Designing a nanobody against a ParE-like toxin

An arginine projects from a helix of our target, a bacterial ParE-like toxin domain-containing protein, and the starting nanobody closes around it. The rest of the site spreads over neighbouring strands and loops.

Target sequence: MHLEATQTFIRRYKKLPSDIQDRAKKALELLQSNPGHPSLGHKKMAGQRDIFDLRVSQNYRITYQKIGTTAYLRKIGTHNLLRYP

Starting nanobody: QVQLVQSGGGLVQAGGSLRLSCAASVRTVIIYDMGWYRQAPGKQRELVADINSGGNTDYADSGKGRFTISRDNAKNTVYLQMNRLKPEDTAVYYCHALGRRGTLEEAWGQGTQVTVSS

Modelled complex:
């Protein structure tokens, strides 16, 4: 899986505590190498045809849009981001 | 696919005000976030303000208390009211949107020069 990042993702990632940044890096590395891995907890969002969320930690998620073999990283933040993914 | 058309900007004396507008031209796109970034000569593009479709805002410290972002969802239009402008606010201001319609819908406006003279 190839990754691309939107400016929104980059901006919000840079504001996160360093431990959450590290967990996000690990989750994204796993998404690249083994996108089916159960620890990602990724799922298609209800009511959204092409947007997925994946688990970074208990409270943090990443939203991405999958197009072909590329994941376009949209946002990272607490689970409230799922209201506006 | 999404075209962002900016208006406003220009030359203003320090202490003055400007209002920037940015409209998305496509009605079938769900636009979750809209906002502005700015870039001064020799500097990196930086956030000014962002607002989601529910009205939640995110402001950069540099304009906090002086700048107000607002949004008209029916028109897919975002506004930036800039008050008490300072020479350090001089930059090109770019509209930004993050939406969704089958493909990635991150979009940027053409840029608008704002110049604040002392």

Nothing here is measured: both the structures and the effects of substitutions are computed predictions. Residues are numbered sequentially along each chain, not by an antibody scheme.

That arginine, target Arg11, meets the binder's framework and its CDR2 loop, while CDR1 and CDR3 reach across the adjoining surface. Each step makes one substitution in the best binder so far, called the reference, and is compared with it.

What does L98H do in CDR3?

Result: It ranks worse and is dropped. Leu98 nestles against target Thr6, Thr8, Arg74 and Lys75, and with histidine the binder cannot be placed reliably. A rigid, polar ring probably fits poorly among the nonpolar parts of those side chains.

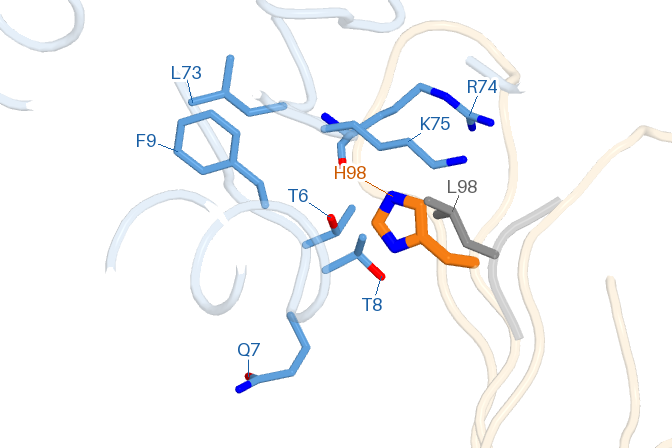
L98H laid onto the earlier pose, with the old side chain gray, the new one orange and target residues, including Thr6, Thr8, Arg74 and Lys75, blue. Dashes in these pictures mark polar contacts in a single prediction; the description keeps to bonds found in a majority of the models.

How does Y32D fare in CDR1?

Result: The variant ranks better and becomes the reference. Tyr32 hydrogen bonds to target Gln48 and rests on Tyr84 and Pro85. Aspartate trades these contacts for a salt bridge with target Arg74. That pairing appears to be worth more, even though binder Arg100 now sits near the same positive charge.

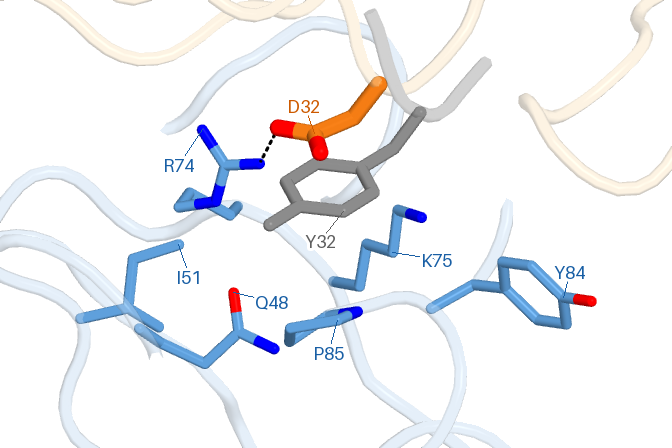
Y32D with target Gln48, Arg74, Tyr84 and Pro85.

What follows from G54R in CDR2?

Result: It is expected to reduce affinity, so glycine stays. Gly54 only grazes target Tyr84. Arginine packs against that ring but comes close to target Arg83, a like charge, and binder Asn52 loses its own contact with the tyrosine.

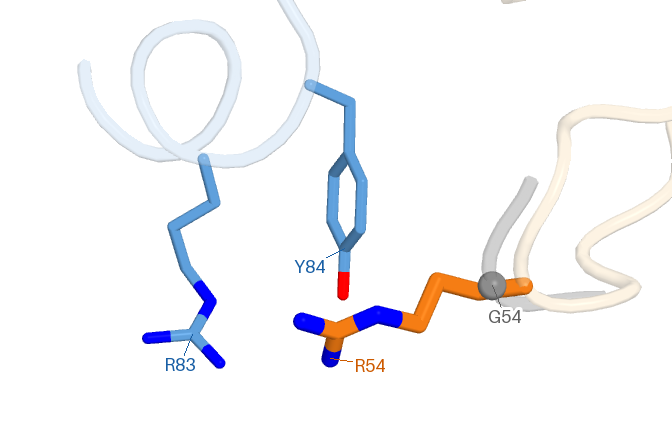
G54R beside target Arg83 and Tyr84.

What about D58P, further along CDR2?

Result: This ranks worse and is set aside. Asp58 forms salt bridges with Arg11 and Lys15 on the target helix, whereas proline merely brushes target Arg12. Binder Tyr59 gains packing on that arginine, apparently too little to replace the charge pairs.

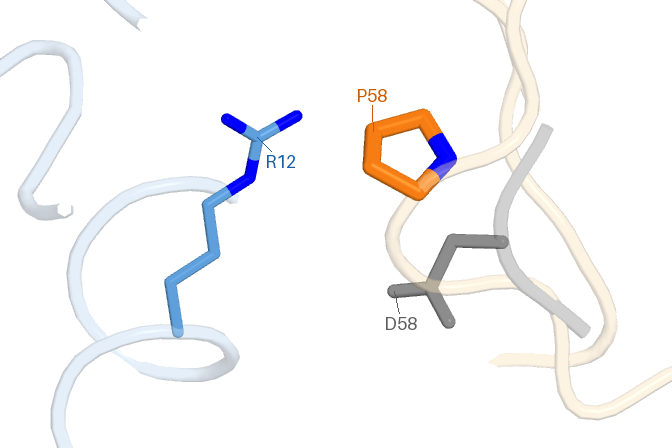
D58P near target Arg12, with the old binder laid onto the new pose.

How does CDR3 respond to R101G?

Result: The substitution is expected to enhance affinity and is carried forward. Arg101 only skims target Gln65, and glycine skims target Arg49 and Gln65, so the contacts do not explain the gain. Removing a positive charge near a basic surface may help, as may a freer backbone.

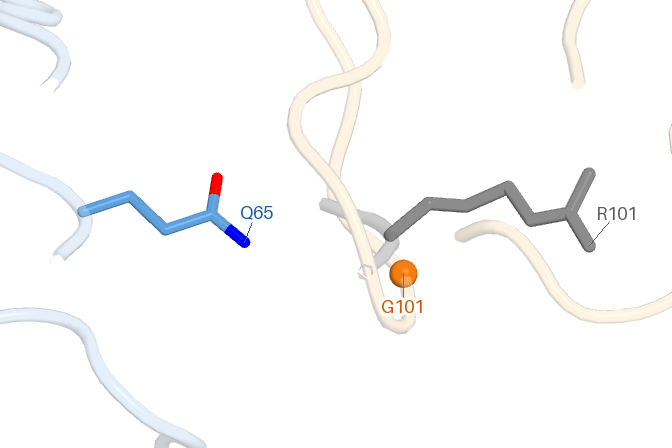
R101G beside target Gln65.

What happens with N52F in CDR2?

Result: It ranks far worse, leaving the reference unchanged. Asn52 lies against target Tyr84, but phenylalanine settles on target Arg12 instead. Binder Tyr37 and Leu104 also lose their packing on target Arg11 and Thr6, respectively, which suggests that the bulky ring disturbs the wider fit.

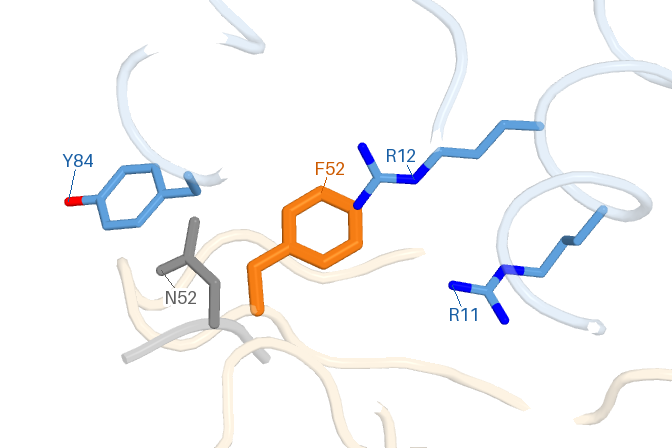
N52F among target Arg11, Arg12 and Tyr84.

Where does D32M take the design?

Result: A large drop in affinity is predicted, and Asp32 stays. The salt bridge to target Arg74 disappears, methionine finds no lasting partner, and the binder shifts. Since tyrosine also ranks below aspartate, negative charge seems more useful here than hydrophobic bulk.

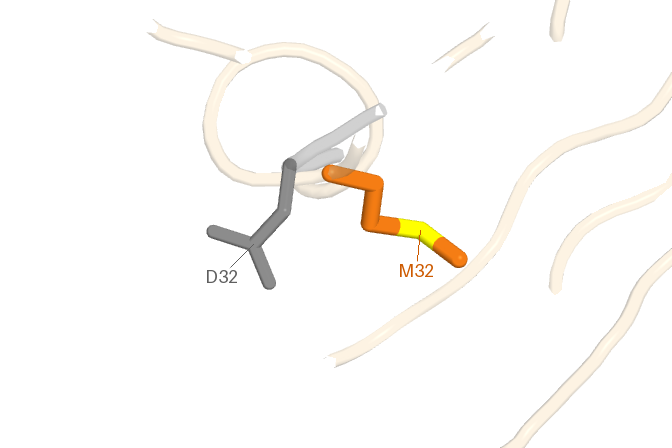
D32M with the old binder laid onto the new pose and no target residue close enough to draw.

What does D33G do next door?

Result: The variant ranks far worse and is discarded. Asp33 forms a salt bridge with target Lys75. Glycine has no side chain to offer, and no convincing arrangement of the complex emerges.

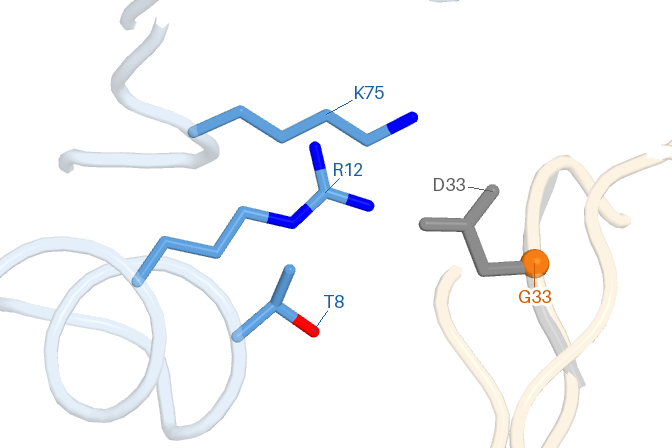
D33G laid onto the earlier pose, with target Thr8, Arg12 and Lys75.

How does L98T compare in CDR3?

Result: It is expected to reduce affinity sharply, so leucine remains. In this reference Leu98 contacts target Thr6, Thr8 and Arg74, while threonine scarcely reaches Thr8. Binder Tyr37 and Leu104 lose some packing too. The shorter, more polar side chain probably leaves the space underfilled.

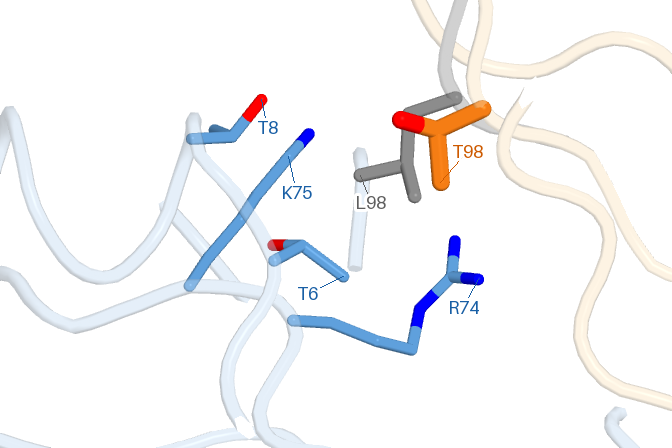
L98T with target Thr6, Thr8, Arg74 and Lys75.

What comes of D33L in CDR1?

Result: This ranks far worse and is not kept. Leucine is close to aspartate in size but cannot pair with target Lys75, and the binder's position becomes uncertain. Filling the space appears insufficient.

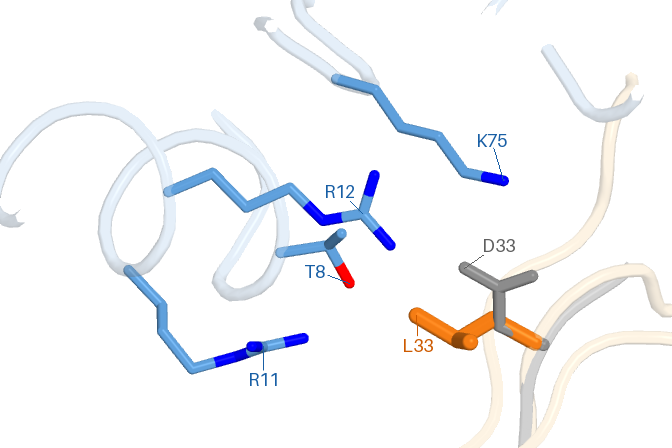
D33L laid onto the earlier pose, with target Thr8, Arg11, Arg12 and Lys75.

How does D33Y fare at the same position?

Result: Predicted affinity falls steeply, and Asp33 is retained. Tyrosine can hydrogen bond, but it gives up the salt bridge to target Lys75 and yields no dependable pose. Glycine, leucine and tyrosine differ widely in size, so the missing charge is the likeliest common cause.

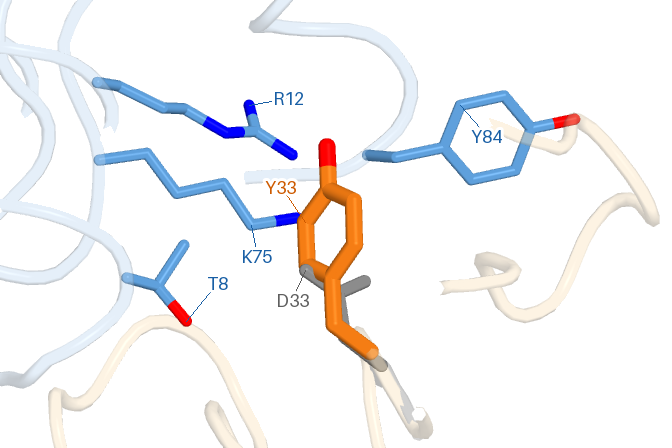
D33Y laid onto the earlier pose, with target Thr8, Arg12, Lys75 and Tyr84.

What is the effect of L104I in CDR3?

Result: The ranking is about the same, and the reference stands. Leu104 leans on target Thr6 and Tyr72, whereas isoleucine makes no consistent contact. That packing seems to contribute little.

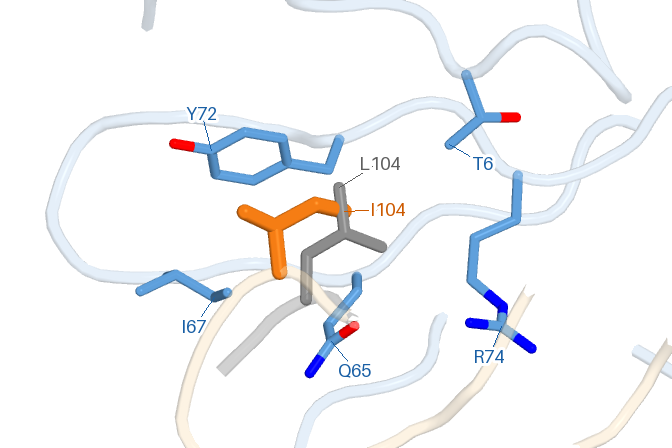
L104I with target Thr6, Gln65, Ile67 and Tyr72.

What happens to CDR3 with L98Y?

Result: It ranks far worse and is dropped. Leucine's fit against target Thr6, Thr8 and Arg74 gives way to a complex that cannot be modelled with confidence. Taken with histidine and threonine, this points to a need for a medium-sized aliphatic side chain.

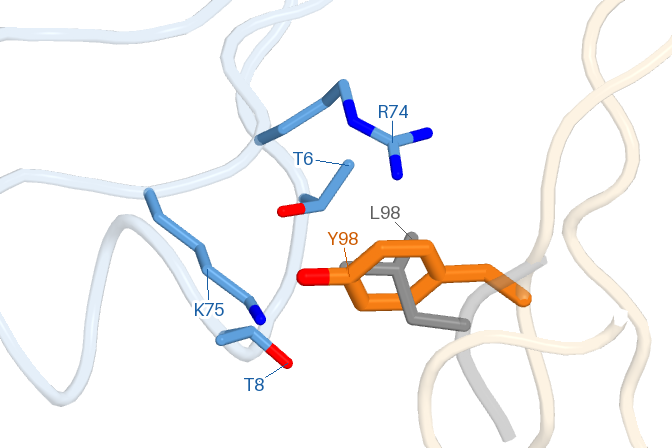
L98Y with target Thr6, Thr8, Arg74 and Lys75.

How does E105I play out in the same loop?

Result: It ranks better, giving a new reference. Glu105 has no stable partner, but isoleucine packs against Gln65, Ile67 and Tyr72 on the target's strands, a largely nonpolar patch that plausibly suits it.

Its neighbours adjust as well. Binder Leu104 exchanges its packing for a backbone hydrogen bond to target Gln65, binder Leu98 gains contact with target Lys75, and binder Arg100 hydrogen bonds to the backbone of target Arg49.

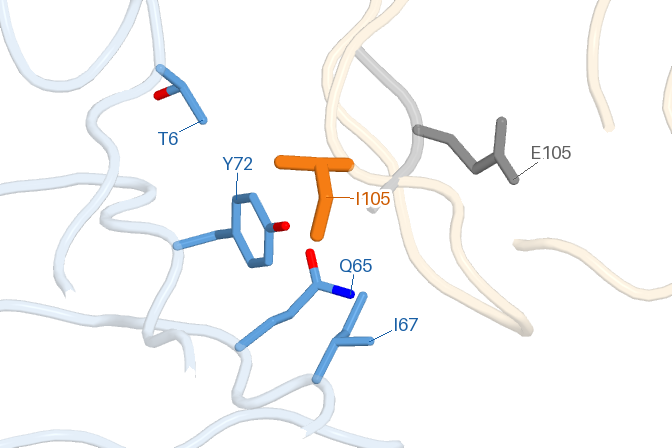
E105I with target Gln65, Ile67 and Tyr72.

What does G102N do nearby?

Result: Expected affinity is essentially unchanged, and glycine stays. Either residue makes only glancing contact with target Ile67. The new hydrogen bonds from binder Arg100 and Leu104 vanish, suggesting that neither is essential.

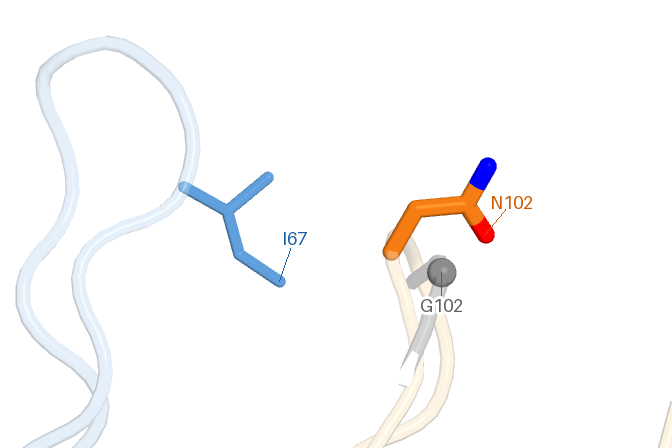
G102N beside target Ile67.

How does G54R behave in the current reference?

Result: Again it ranks worse and is left out. Arginine packs on target Tyr84, this time without the close approach to target Arg83, and binder Arg100 loses its bond to the backbone of target Arg49. Both attempts take binder Asn52 off the tyrosine, making that a more consistent explanation than charge repulsion.

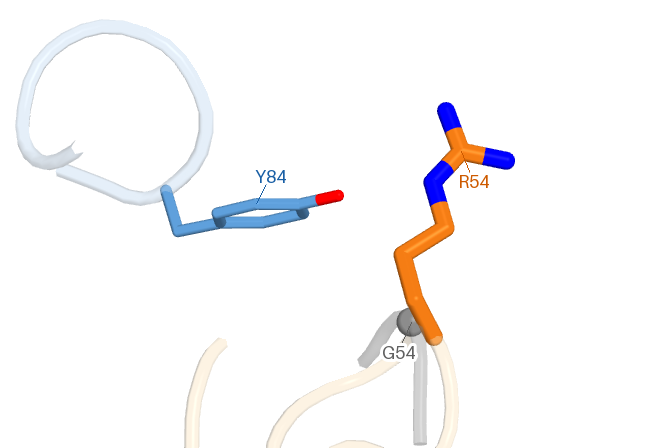
G54R beside target Tyr84.

What follows from R100K in CDR3?

Result: The two designs rank about level, so arginine is kept. Arg100 hydrogen bonds to target Gln48 and the Arg49 backbone and rests on Ile51, close to the like charge of Arg74. Lysine touches this area only lightly, and binder Leu104 loses its backbone bond. New contacts may compensate: binder Asp32 pairs with target Lys75, binder Asp50 packs on target Arg11, and binder His96 meets target Gln7.

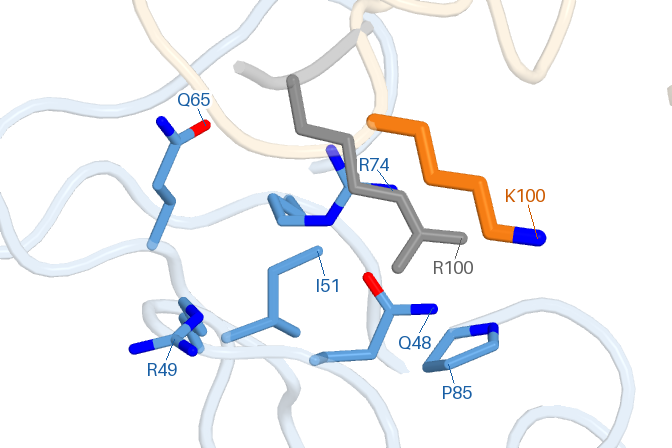
R100K with target Gln48, Arg49, Ile51 and Arg74.

The best design overall carries Y32D/R101G/E105I. It ranks far better than the start, although its interface is predicted with only moderate confidence.

Final nanobody: QVQLVQSGGGLVQAGGSLRLSCAASVRTVIIDDMGWYRQAPGKQRELVADINSGGNTDYADSGKGRFTISRDNAKNTVYLQMNRLKPEDTAVYYCHALGRGGTLIEAWGQGTQVTVSS

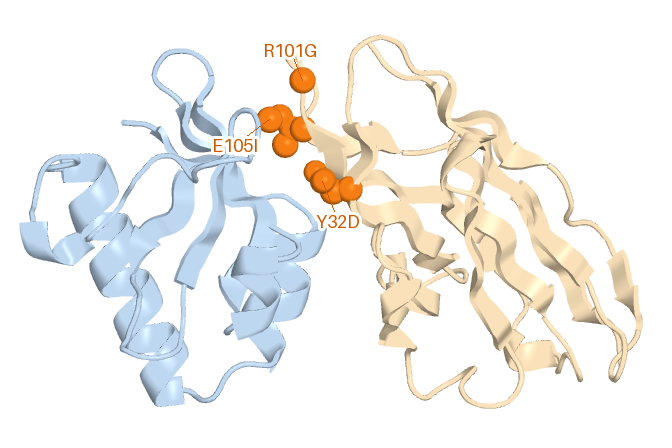
The final complex, with the target pale blue, the binder pale orange and the side chains changed by Y32D/R101G/E105I as orange spheres.

For this target, the predictions favor acidic side chains facing its basic ones. Binder Asp32 pairs with target Arg74, Asp33 with target Arg12 and Lys75, and Asp58 with target Arg11 and Lys15. Binder Tyr37, Leu47 and Asp50 also surround target Arg11, though no step tests them.

They also favor aliphatic packing, with Leu98 against target Thr6, Thr8, Arg74 and Lys75, and Ile105 against target Gln65, Ile67 and Tyr72. Small residues are preferred at binder positions 52 and 54, beside target Tyr84, and glycine is preferred to arginine at 101. Positions 100, 102 and 104 tolerate the modest changes tried. The changes to avoid are removing the charge at 32, 33 or 58, putting a ring or a short polar residue at 98, and adding bulk at 52 or 54.